Client: The target is a bacterial plasmid stabilization protein, with this sequence: MNFILSDEARDDLIDIQDYIALDSPRQAERVIDDIFTVFDKLAANPMIGHVREDLTSRPVRFFSVHSYLIIYNATSRPLSIVRILSGYRDIAVLLE

The starting minibinder is: EEEEEEEDGIRIIFRIIRGSRGTRVIVEAEYRDENGEVRRLEFIAKSRRDATIEKLLLLHEIRKLLEERERRRRRQ

In silico complex, binder last:
Amino acid sequence: MNFILSDEARDDLIDIQDYIALDSPRQAERVIDDIFTVFDKLAANPMIGHVREDLTSRPVRFFSVHSYLIIYNATSRPLSIVRILSGYRDIAVLLE
Amino acid sequence: EEEEEEEDGIRIIFRIIRGSRGTRVIVEAEYRDENGEVRRLEFIAKSRRDATIEKLLLLHEIRKLLEERERRRRRQ
Repeated sequence: MNFILSDEARDDLIDIQDYIALDSPRQAERVIDDIFTVFDKLAANPMIGHVREDLTSRPVRFFSVHSYLIIYNATSRPLSIVRILSGYRDIAVLLE
Repeated sequence: EEEEEEEDGIRIIFRIIRGSRGTRVIVEAEYRDENGEVRRLEFIAKSRRDATIEKLLLLHEIRKLLEERERRRRRQ
């Protein structure tokens, strides 16, 4: 694999899977696989995400997939996935 | 204790180990490569709930391997 998941990112994915699976287990699996595909894209091209210095001083980039925001360290190899958060709200608090 | 699933010709086996120090789940994926040979990959999860993500990751990686090999054969 060309990426690694933080413990927090694993927990984020579990929460996403469980939430969507309430309506459709099949859709939950598709969304998780879409997110993994984006991780592969980011590992191949780490600089395509965006820096948000207004949200955090941490050296991370942001990239959207569906209604989720992937937060990753673009300079790590393997690429490090830090968090996957729903929507854009409260990001600064969660990254403190 | 074992649970078994199949997805896209990939057989997923969960081996649940319950002990005094907690639960561990071995997640094994078994698939046939383009030569018909059986291959196995496995991860270890902390719980049955966590094992779902490990299953999805295994499926994602195996699908990539099989798709890449299929493209190579078509290119000759």

Consultant: All the structures and binding effects here are computed rather than measured, so they may be mistaken.

Client: The first trial is R49T+T52S+L57Y in the binder. How does it fare?

Consultant: It is predicted to be very damaging. In the starting binder's helix, R49 forms salt bridges with the target's D15 and D18, T52 rests against Q17, and L57 fits against M1, F3 and F36. Lost charge pairing or a bulky tyrosine in that hydrophobic patch could be responsible, but the mutant has no reliable placement to inspect. The starting design remains the incumbent, our best so far.

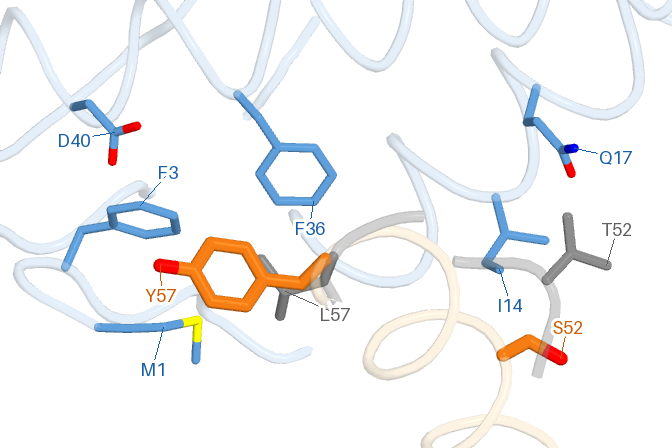
L57Y and T52S near the target's M1, F3, Q17 and F36, with old side chains gray, new ones orange and target residues blue. Each close-up shows one of several predicted models, with close polar atoms joined by dashes; some don't hold up in repeat predictions, and the text doesn't count them.

Client: What about T52N alone?

Consultant: It is predicted to be harmless, with no gain to displace the incumbent. Threonine lies against the target's Q17, whereas asparagine only grazes it, which suggests that this contact contributes little.

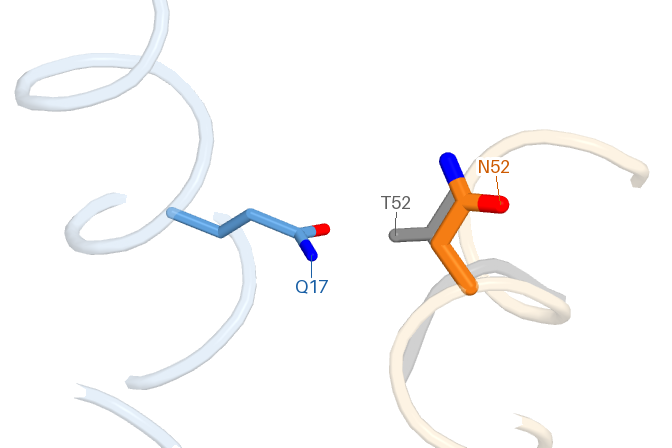
T52N beside the target's Q17.

Client: How does F43V+R49I+K64R do?

Consultant: It scores below the incumbent and is dropped. On a binder strand, valine loses the hold F43 had on the target's M1. Isoleucine at 49 cannot pair with D15 and D18 and only brushes I14, while arginine at 64 gives up the lysine's salt bridge to D40. The binder's D50 gains one with R10, but the losses apparently outweigh it.

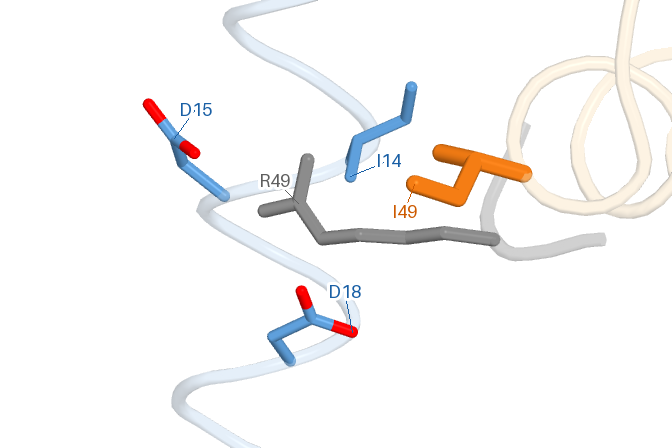
R49I with the target's I14, D15 and D18.

Client: And L56M+L57W+H60N?

Consultant: The modelled interface deteriorates sharply, so the incumbent stays. These mutations all fall in the middle of the binding helix. L56 normally meets the target's E29 and I32, L57 fills the patch by F36, and H60 hydrogen-bonds to D33 and D40 while leaning on F36 and T37. Tryptophan may be too large and asparagine too short, though no dependable complex emerges to confirm either.

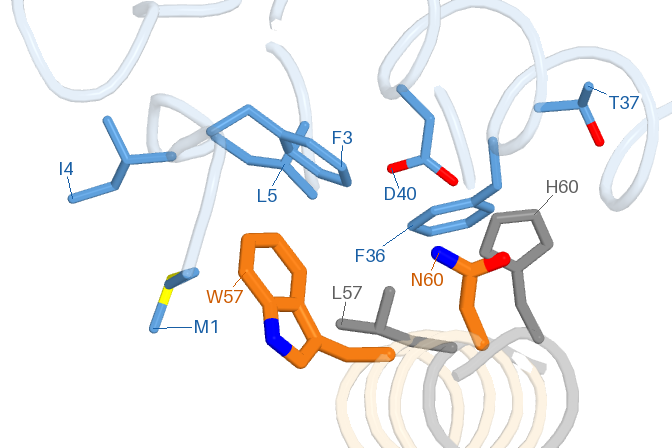
L57W and H60N near the target's M1, F3, F36, T37 and D40.

Client: What happens with E54Y+L56Y+E61W?

Consultant: This design is predicted to bind more weakly and is set aside. Tyrosine at 54 trades a salt bridge with the target's R10 for a glancing touch. Tyrosine at 56 spreads onto Q17 and F36, and tryptophan at 61 keeps the M1 contact while removing a negative charge near D40. Those look like gains, but the binder's R49 loses D15 and its D50 slips off I14 while pairing with R10. The larger rings may be shifting the helix.

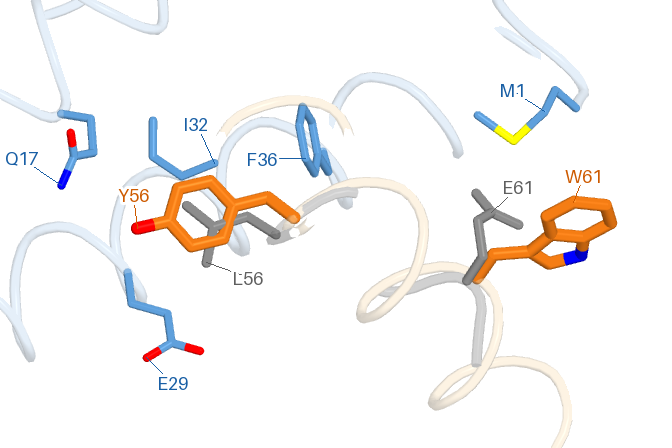
L56Y and E61W with the target's M1, Q17, E29, I32 and F36.

Client: What do you expect from E7K+S47D+E54Y?

Consultant: It is predicted to be advantageous and becomes the incumbent. On the binder's first strand, E7 sat near the target's E29, like charge against like; lysine turns that into a salt bridge. Y54 now lies along R10 and hydrogen-bonds to it, while D47, in a loop, makes no lasting contact. The binder's K46 and D50 also pick up salt bridges with D11 and R10, respectively. Better charge matching is a plausible cause, though no single mutation can take the credit.

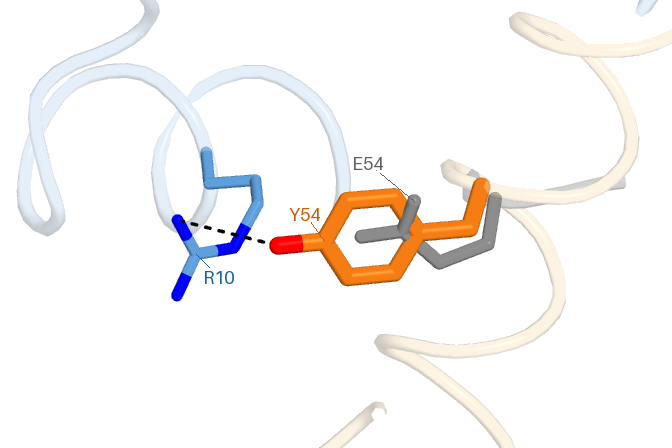
E54Y beside the target's R10.

Client: From there, what does K7I+L57G+K64Q do?

Consultant: It scores far below the new incumbent, with no trustworthy bound arrangement, and is discarded. Neutral residues at 7 and 64 cannot form salt bridges with the target's E29 and D40. Glycine offers nothing to M1, F3 and F36, and tends to destabilize a helix. Larger and smaller replacements for L57 have now both accompanied steep declines, although always alongside other mutations.

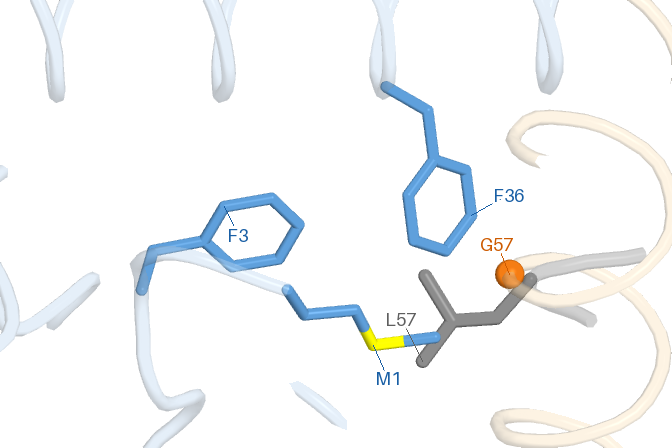
L57G with the target's M1, F3 and F36.

Client: How about I53L?

Consultant: That is predicted to be harmful, so isoleucine stays. I53, on the helix, nestles against the target's L13, I14 and Q17. Leucine keeps L13 and I14 but exchanges Q17 for R10. Some contacts appear elsewhere, yet the binder's K46 loses its salt bridge to D11, D50 leaves I14, and K64 no longer lies against D40. In this setting, different branching seems to alter how the binder sits.

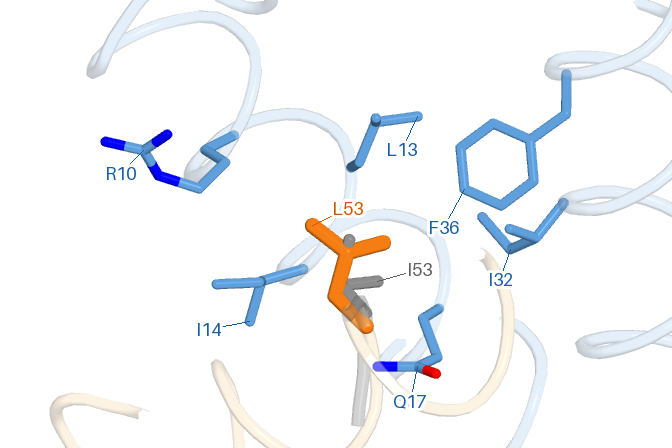
I53L among the target's R10, L13, I14 and Q17.

Client: What is the outcome of E1N+T52N+E67A?

Consultant: The modelled interface improves, and this becomes the incumbent. The contacts do not explain why: binder positions 1 and 67 make no steady contact before or after, and 52 only skims the target's Q17 with either residue. Since T52N alone made no difference earlier, removing two glutamates might help against this acidic surface, but that is conjecture.

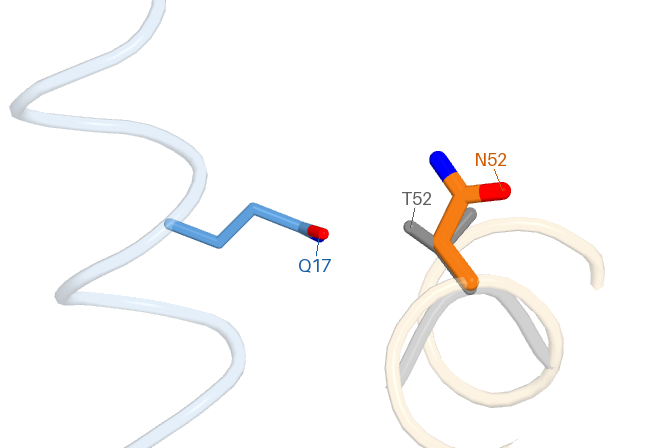
T52N near the target's Q17.

Client: And D50L+L56A+K64R?

Consultant: Together they are predicted to be tolerated, leaving the incumbent in place. Leucine at 50 swaps the salt bridge with the target's R10 for nonpolar contact with R10 and I14. Alanine at 56 scarcely reaches I32 and F36, arginine again loses the salt bridge to D40, and the binder's K46 lets go of D11. Either the new packing at 50 compensates, or those contacts matter less than they appear to.

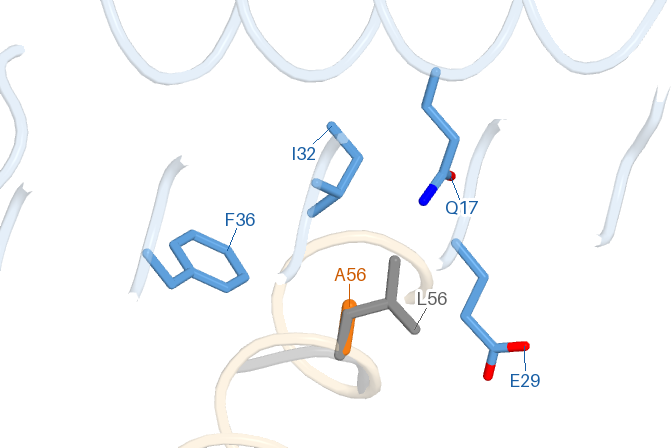
L56A with the target's Q17, E29, I32 and F36.

Client: What does D50E do by itself?

Consultant: It is predicted to bind more tightly and takes over as the incumbent. Aspartate at this helix position already pairs with the target's R10. Glutamate keeps that salt bridge and also rests against I14. Its extra methylene probably lets one side chain serve both a charged and a hydrophobic neighbor, and here the gain belongs to a single mutation.

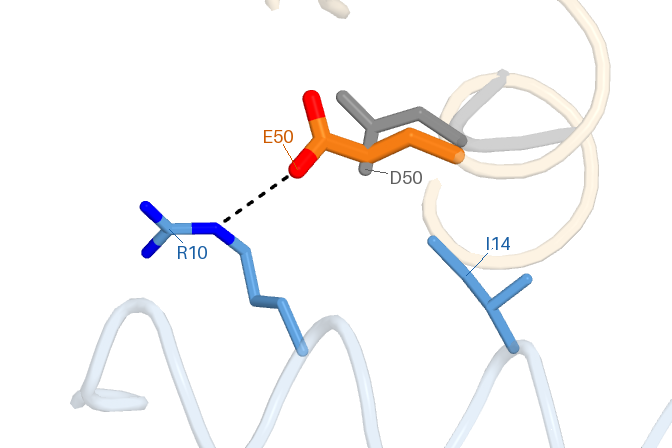
D50E with the target's R10 and I14.

Client: How does I53L fare on this incumbent?

Consultant: This time it scores about level, and is not adopted. Leucine holds the target's L13 and I14, and a backbone hydrogen bond to Q17 replaces isoleucine's packing there. The binder's E50 also settles against R10. The contrast with the earlier result suggests that the cost of this swap depends on the surrounding sequence.

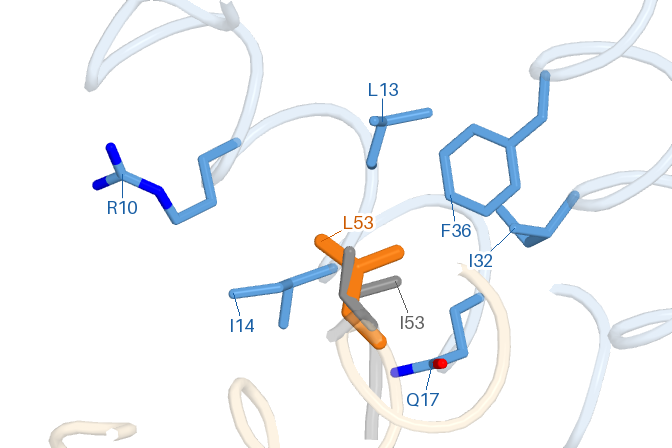
I53L with the target's R10, L13, I14 and Q17.

Client: What about T23P+I53L+L56A?

Consultant: The combination is predicted to be harmless, but the incumbent stands. Position 23, on a binder strand, stays clear of the target. L53 touches the target's R10, L13 and I14, A56 has only faint contact where leucine met E29 and I32, and the binder's F43 leaves M1. Another level result with alanine suggests that position 56 does not need a large side chain.

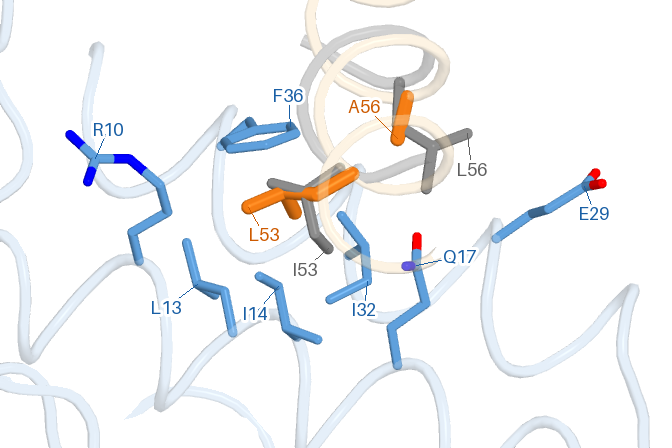
I53L and L56A near the target's R10, L13, I14, Q17, E29 and I32.

Client: And G22R+I26L+I53L?

Consultant: The modelled interface is essentially unchanged, so none is kept. Binder positions 22, in a loop, and 26, on a strand, have no persistent target contact with either residue. L53 again covers the target's L13 and I14, with a backbone hydrogen bond to Q17. Adding positive charge away from the interface brings no evident benefit here.

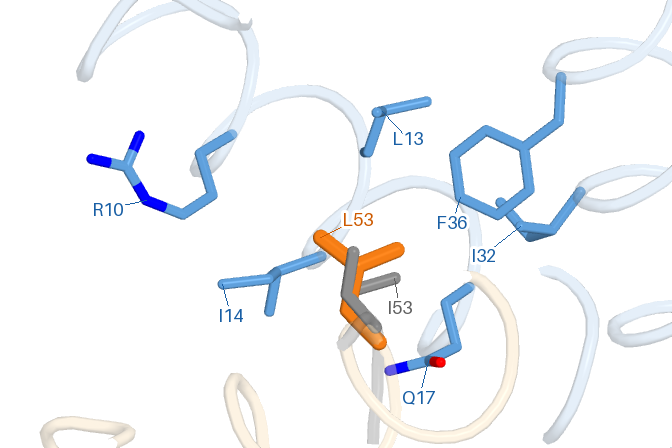
I53L beside the target's L13, I14 and Q17.

Client: How does V25I+I26L+I53L compare?

Consultant: It scores on a par with the incumbent, which stays. The conservative swaps at 25 and 26 lie on a binder strand and do not engage the target. Leucine at 53 keeps the target's L13 and I14 and bonds to Q17 through the backbone, so it seems an adequate substitute that adds nothing.

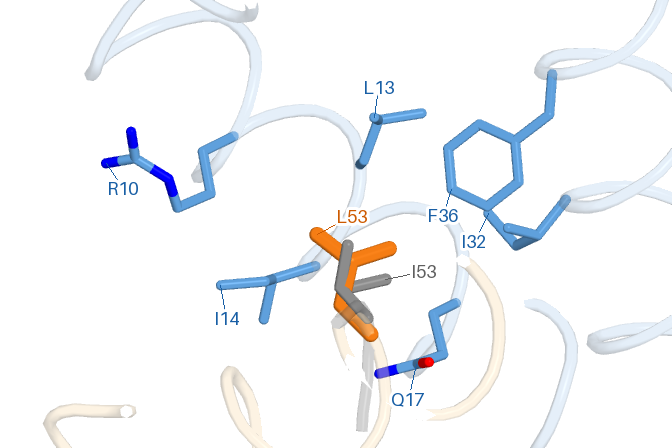
I53L facing the target's L13, I14 and Q17.

Client: What does R32I in the binder do?

Consultant: It is predicted to be neutral and is not carried forward. Neither arginine nor isoleucine at this strand position engages the target, so the lost charge has no partner there to miss.

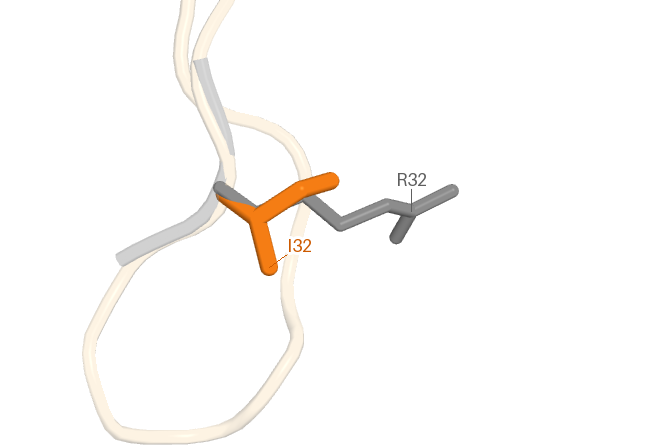
R32I, with no target residue close enough to be drawn.

Client: And E42Q?

Consultant: Predicted binding stays about the same, as does the incumbent. Position 42 is next to the binder's F43 on a strand, but makes no stable target contact as glutamate or glutamine. Removing an acidic residue is evidently not enough in itself.

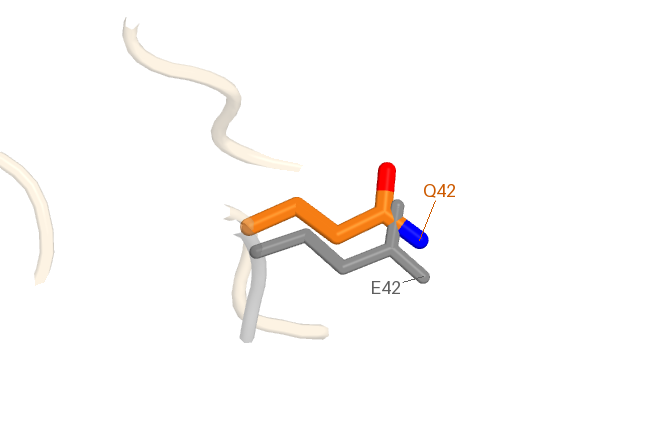
E42Q, with no target residue near enough to be shown.

Client: Which design is best overall?

Consultant: The one carrying E1N+E7K+S47D+D50E+T52N+E54Y+E67A. It scores far above the starting design, and its interface is predicted with confidence.

Its sequence is: NEEEEEKDGIRIIFRIIRGSRGTRVIVEAEYRDENGEVRRLEFIAKDRREANIYKLLLLHEIRKLLAERERRRRRQ

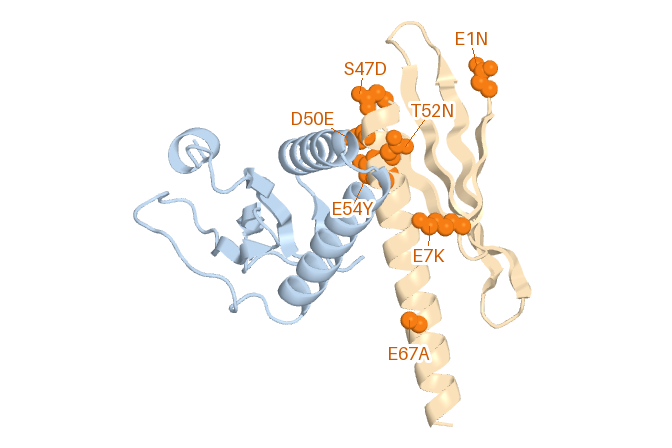
The final complex, with the target pale blue, the binder pale orange and side chains that differ from the start as orange spheres.

Client: So what does this target want from a binder?

Consultant: The predictions favor a helix with a hydrophobic center and well-matched charges around it. In the center, keep the binder's L57 against the target's M1, F3 and F36, isoleucine at 53 against L13 and I14, and H60 hydrogen-bonded to D33 and D40. The case for L57 and H60 rests on combined mutations.

Around that center, they favor positive binder residues facing the target's acids: K7 for E29, K46 for D11, R49 for D15 and D18, and K64 for D40. The target's R10 suits glutamate at 50, which also reaches I14, and accommodates tyrosine at 54. Binder positions 52 and 56 look more forgiving, accepting asparagine and alanine, respectively.

The models argue against aromatic rings or glycine at 57, crowding 56 and 61 with large rings together, stripping the charge from 49, and placing an acid opposite the target's E29.